The target was a YkgJ family cysteine cluster protein from Nitrospirota.

Target sequence: MTLLNLLNYELSWHDREKWDKAIHLLKIFLSAHHEEIAHVRDLARIIRFRIDEIDAFIQQNTSIVCPHCERVCCINRHGYYDYEDLIYIHTLGLKPPIYKEDLSDADPCQFLSEFGCTIQRAVRPFRCNWYFCNALLEHIEQGPAKPYRTFIRQLDEILELRKEMLDEFFRILKTNFLHSLSS

Starting nanobody, numbered sequentially along the chain: QVQLVESGGGLVQAGGSLRLSCAASGLFFQLYAMGWFRQAPGKEREFVAAILPSGKTYYADSVKGRFTISRDNSKNTQYLQMNSLKPEDTAVYYCAAGVGDDLDDPDYYDYWGQGTQVTVSS

All structures and binding effects here were computed, and would need confirming by experiment.

## Round 1: F28I

The binder's Phe28, in CDR1, lay against target Phe126, Trp130, Leu155 and Leu159. Once F28I was made, the predicted interaction was strengthened, and this became the reference. Ile28 kept the Trp130 and Leu155 contacts, while binder Tyr108 lost its backbone hydrogen bond to target Arg149. A compact aliphatic group may suit this hydrophobic patch, though the contacts alone did not explain the gain.

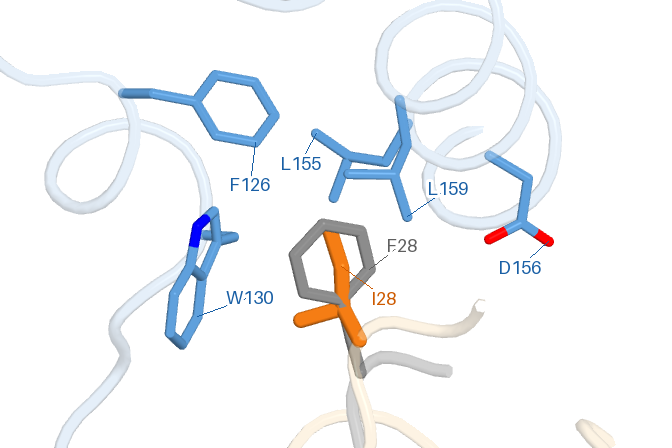
F28I beside target Phe126, Trp130, Leu155, Asp156 and Leu159, with the old side chain gray, the new one orange and target residues blue. These views use one predicted model apiece and draw its polar contacts as dashes; some don't hold up in repeat predictions, and the text doesn't count them.

## Round 2: G26S and I28Y

In CDR1, Gly26 grazed target Leu159, and Ile28 met Trp130 and Leu155. With G26S and I28Y, the modelled hold was looser, so the reference stayed. Ser26 found no steady partner. Tyr28 contacted target Leu155 and Leu159 and hydrogen-bonded to Asp156, but left Trp130. That departure may have mattered, although the swaps were not separated.

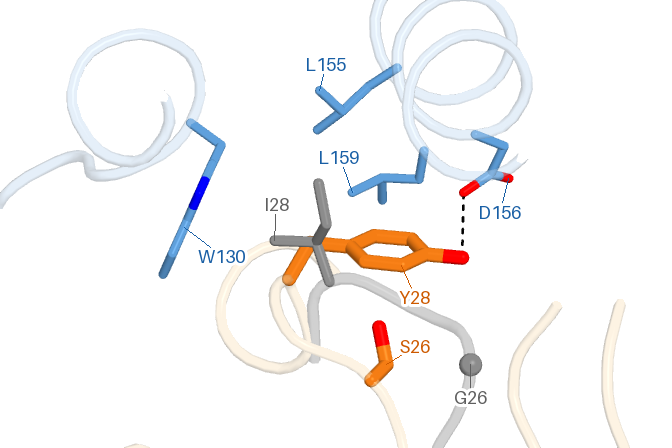
I28Y and G26S with target Trp130, Leu155, Asp156 and Leu159.

## Round 3: P53M and D101E

Pro53 in CDR2 rested on target Leu137, and Asp101 in CDR3 brushed Ala145. Swapping in P53M and D101E left predicted binding about level with the reference, and neither was kept. Met53 added target Glu141 and Tyr148, with a backbone hydrogen bond to Glu141, and Glu101 settled against Ala145. Lost links from binder Val99 and Asp110 to target Arg149 and Arg153, respectively, may have offset this.

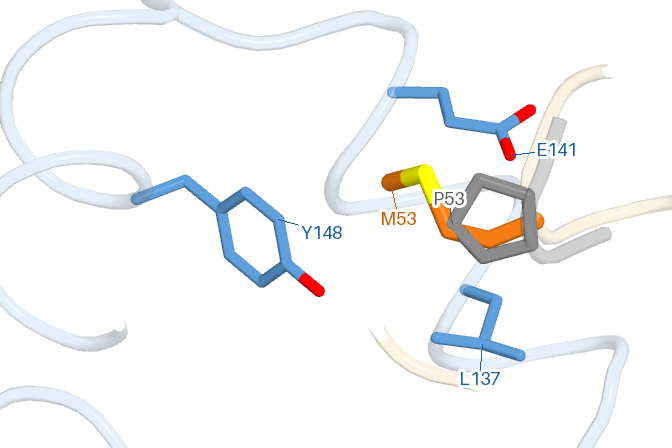
P53M with target Leu137, Glu141 and Tyr148.

## Round 4: P53M and G100L

P53M, at the contact with target Leu137, was now paired with G100L in CDR3, where glycine had skimmed Arg149. This sequence was predicted to bind more tightly and became the reference. Met53 repeated its round 3 contacts, and Leu100 covered target Glu141, Ala145 and Tyr148. The same arginine links were lost, so leucine filling empty space along the helix plausibly made the difference, though it was never tried alone.

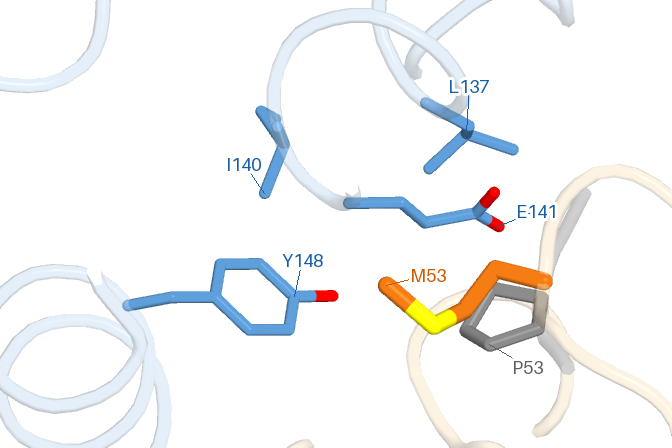
P53M with target Leu137, Ile140, Glu141 and Tyr148.

## Round 5: Q30L and D101V

Gln30 in CDR1 now touched target Trp130 and Tyr131 and hydrogen-bonded to the Phe132 backbone; binder Asp101 only grazed Ala145 and Arg149. After Q30L and D101V, the computed interaction was roughly preserved, and the reference stood. Leu30 traded the hydrogen bond for contact with target Leu137, perhaps an even exchange. Val101 hardly reached Arg149, to which binder Val99 regained its backbone hydrogen bond.

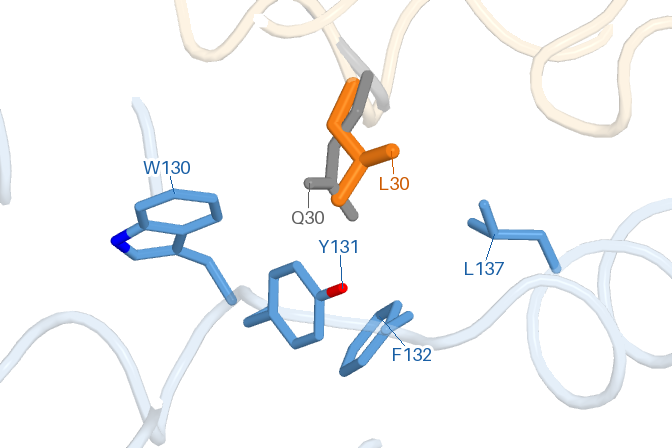
Q30L with target Trp130, Tyr131, Phe132 and Leu137.

## Round 6: I28L and D110Q

Ile28 sat against target Trp130, Leu155 and Leu159, and Asp110 in CDR3 formed a salt bridge with Arg149. With I28L and D110Q, the predicted hold was neither clearly tighter nor looser, and both were dropped. Leu28 covered the same patch. Gln110 had no lasting contact, but binder Asp101 took over the salt bridge, which may have masked the loss.

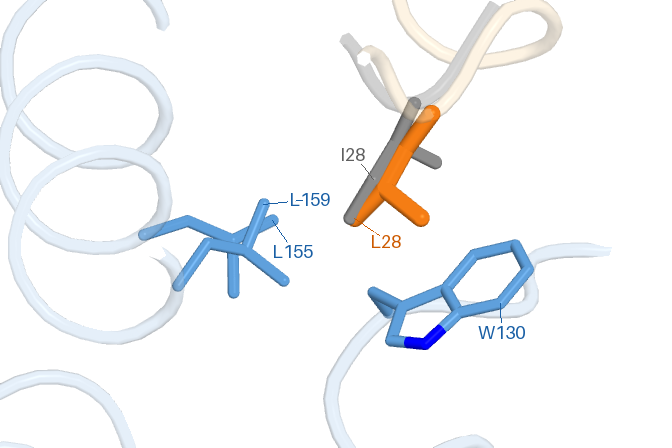
I28L with target Trp130, Leu155 and Leu159.

## Round 7: S54D and V99W

Ser54 in CDR2 touched target Glu138 and hydrogen-bonded to Glu141, while Val99 in CDR3 nestled against Tyr148, Arg149 and Ile152. S54D and V99W together made a far weaker predicted binder and were discarded. No reliable bound structure emerged. Aspartate could have repelled the glutamates, or tryptophan could have crowded the helix.

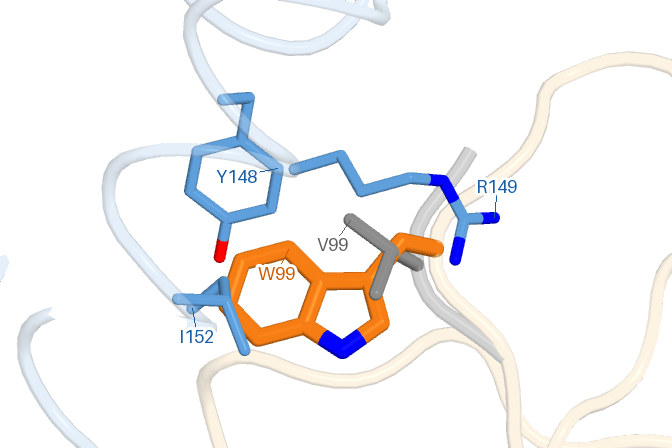
V99W laid onto the earlier design's pose, with target Tyr148, Arg149 and Ile152.

## Round 8: Q30N

Q30N shortened the side chain that touched target Trp130 and Tyr131 and bonded to the Phe132 backbone. The sequence was predicted to bind with much the same tightness, and the reference remained. Asn30 only brushed target Trp130 and Leu137, suggesting that glutamine's contacts contributed little.

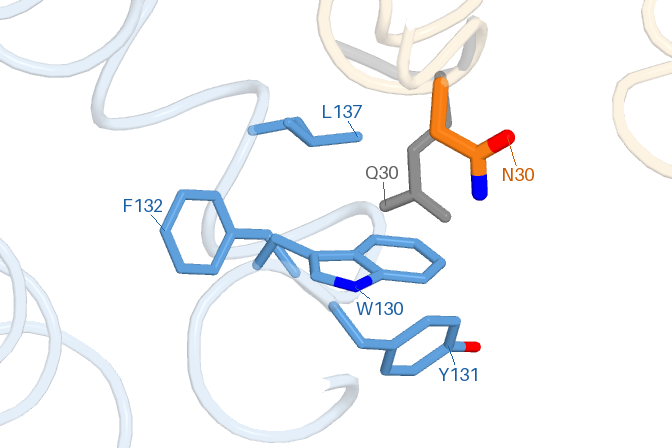
Q30N with target Trp130, Tyr131, Phe132 and Leu137.

## Round 9: L52K and M53H

In CDR2, Leu52 leaned on target Glu141, and Met53 spanned Leu137, Glu141 and Tyr148. Once L52K and M53H were made, the modelled interaction was severely undermined, and neither was retained. Lys52 touched Glu141 without a salt bridge. His53 no longer reached Tyr148, and both it and binder Ser54 lacked the earlier backbone hydrogen bonds to Glu141. The loop may have seated poorly, outweighing new links from binder Asp101 and Tyr111 to target Arg149 and Asp156, respectively.

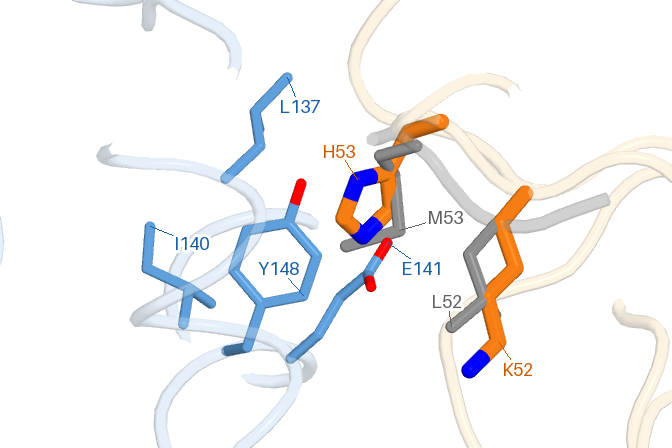
M53H and L52K with target Leu137, Ile140, Glu141 and Tyr148.

## Round 10: Q30S

Q30S placed a small side chain where glutamine had met target Trp130, Tyr131 and the Phe132 backbone. The computed hold scarcely changed, so the reference stayed. Like asparagine, Ser30 merely skimmed target Trp130 and Leu137, again pointing to a tolerant position.

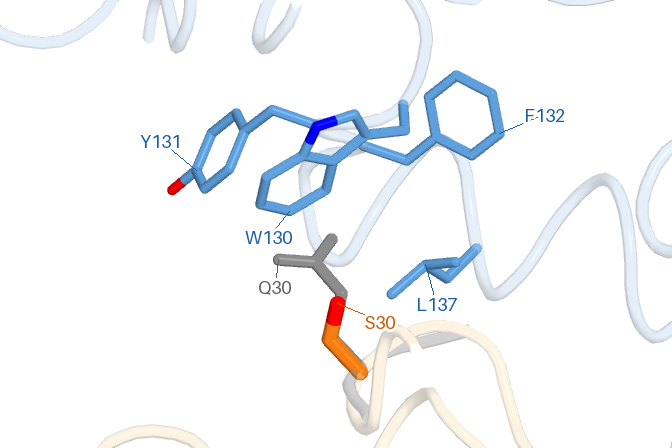
Q30S with target Trp130, Tyr131, Phe132 and Leu137.

## Round 11: L52R, V99L and D101E

Leu52 touched target Glu141, Val99 met Tyr148, Arg149 and Ile152, and Asp101 lay lightly against Ala145 and Arg149. Swapping in L52R, V99L and D101E gave a stronger predicted binder, the new reference. Arg52 and Leu99 kept their predecessors' partners, while Glu101 rested on Ala145 and formed a salt bridge with Arg149. Glutamate's reach may have helped, but D101E had brought no net gain in round 3, and no swap was isolated.

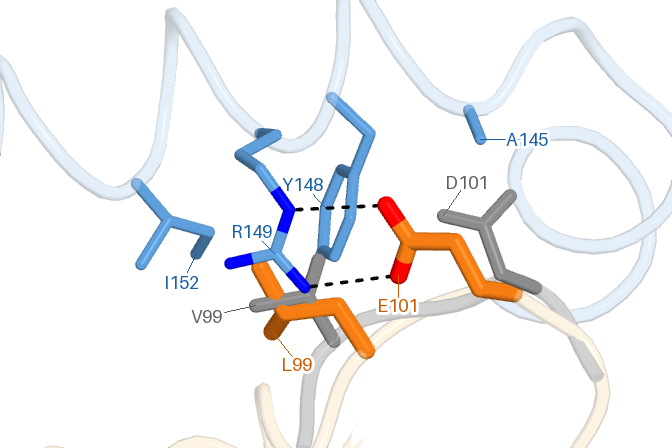
V99L and D101E with target Ala145, Tyr148, Arg149 and Ile152.

## Round 12: L31V, E101Y and D110S

Leu31 in CDR1 contacted target Phe132 and Ile152, and its backbone hydrogen-bonded to Tyr148. Binder Glu101 and Asp110 both paired with target Arg149. The sequence containing L31V, E101Y and D110S was predicted to bind far more loosely and was set aside. Its placement was too uncertain to read contacts. Removing both acids, shortening a hydrophobic contact or adding tyrosine's bulk could each have hurt.

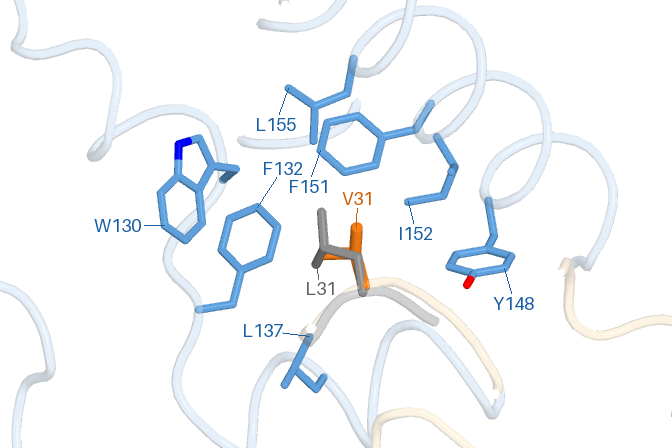
L31V with target Trp130, Phe132, Leu137, Tyr148, Phe151, Ile152 and Leu155.

## Round 13: S54R and L100H

Ser54 touched target Glu138 and hydrogen-bonded to Glu141, and Leu100 covered Ile140, Glu141, Ala145 and Tyr148. With S54R and L100H, the computed interaction was greatly weakened, and the reference stood. No dependable pose was found. Arginine may have been too large despite its complementary charge, or histidine too polar for leucine's site.

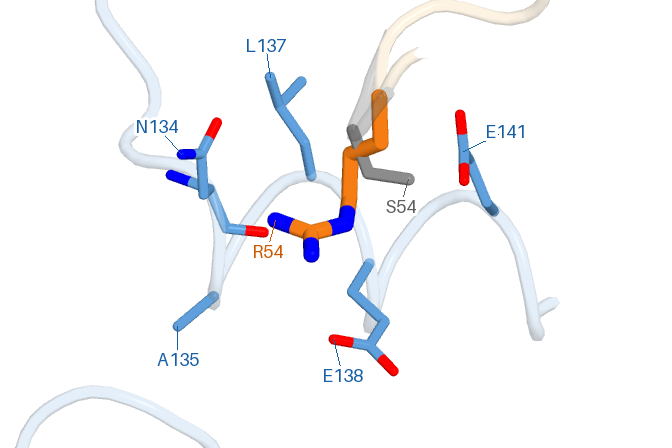
S54R with target Asn134, Ala135, Leu137, Glu138 and Glu141.

## Round 14: R52W and L100D

Arg52 lay against target Glu141, which Leu100 also touched along with Ile140, Ala145 and Tyr148. R52W and L100D made the predicted hold much looser and were not kept. Trp52 still met Glu141, but Asp100 only grazed Ala145 and Arg149. Binder Glu101 lost both its contacts, and Ser54 left target Glu138. A charge on this largely nonpolar patch near Glu141 probably displaced CDR3, though tryptophan may have contributed.

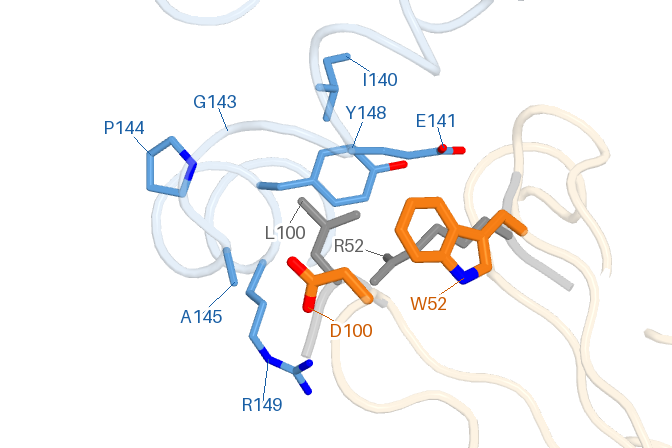
L100D and R52W with target Ile140, Glu141, Gly143, Pro144, Ala145, Tyr148 and Arg149.

## Round 15: Y32P and D110E

Tyr32 in CDR1 rested on target Ile152 and hydrogen-bonded to Asp156, while binder Asp110 paired with Arg149. Swapping in Y32P and D110E produced a far weaker predicted binder, leaving the reference unchanged. No trustworthy complex emerged. Proline, which removes the ring and hydroxyl and constrains the backbone, seemed a likelier cause than the charge-preserving D110E.

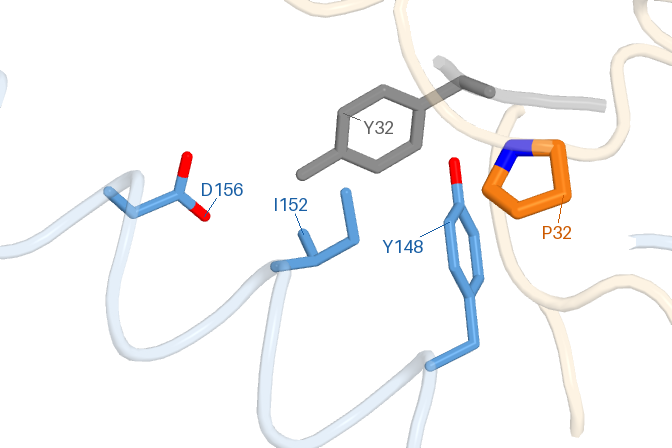
Y32P laid onto the earlier design's pose, with target Tyr148, Ile152 and Asp156.

## The final design

The best design came from round 11 and carried F28I, L52R, P53M, V99L, G100L and D101E. It was predicted to bind far better than the start, with a confidently modelled interface.

Final sequence: QVQLVESGGGLVQAGGSLRLSCAASGLIFQLYAMGWFRQAPGKEREFVAAIRMSGKTYYADSVKGRFTISRDNSKNTQYLQMNSLKPEDTAVYYCAAGLLEDLDDPDYYDYWGQGTQVTVSS

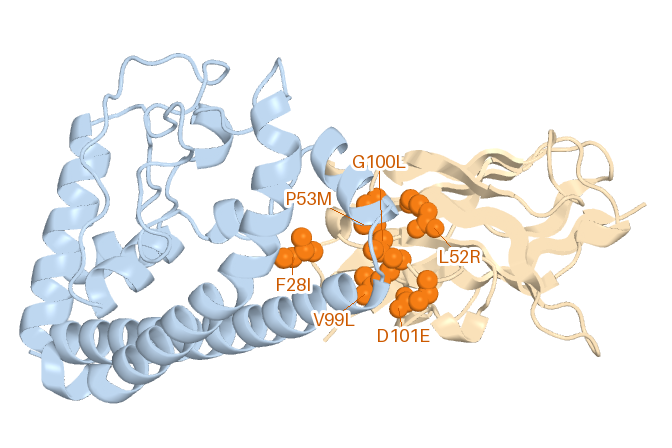
The whole final complex, with the target pale blue, the binder pale orange and side chains that differ from the start as orange spheres.

## What the target wants

The predictions favored flexible or aliphatic hydrophobic side chains along the target's helical face. That meant isoleucine or leucine at binder position 28 against Trp130, Leu155 and Leu159, and Leu31 against Phe132 and Ile152. Binder Met53, Leu99 and Leu100 clustered around target Tyr148, collectively extending from Leu137 to Ile152.

The favored polar partners were the small Ser54 for target Glu141, Tyr32 for target Asp156, and an acid at binder position 101 or 110 for target Arg149. Binder Arg52 lay against Glu141 without a salt bridge, and position 30 tolerated every replacement tried.

The predictions disfavored designs with tyrosine at binder position 28, valine at 31, proline at 32, histidine at 53, a charge at 54, tryptophan at 99, polar residues at 100, or no acid facing Arg149. Each came alongside other swaps, so these cautions rest on combinations rather than single changes.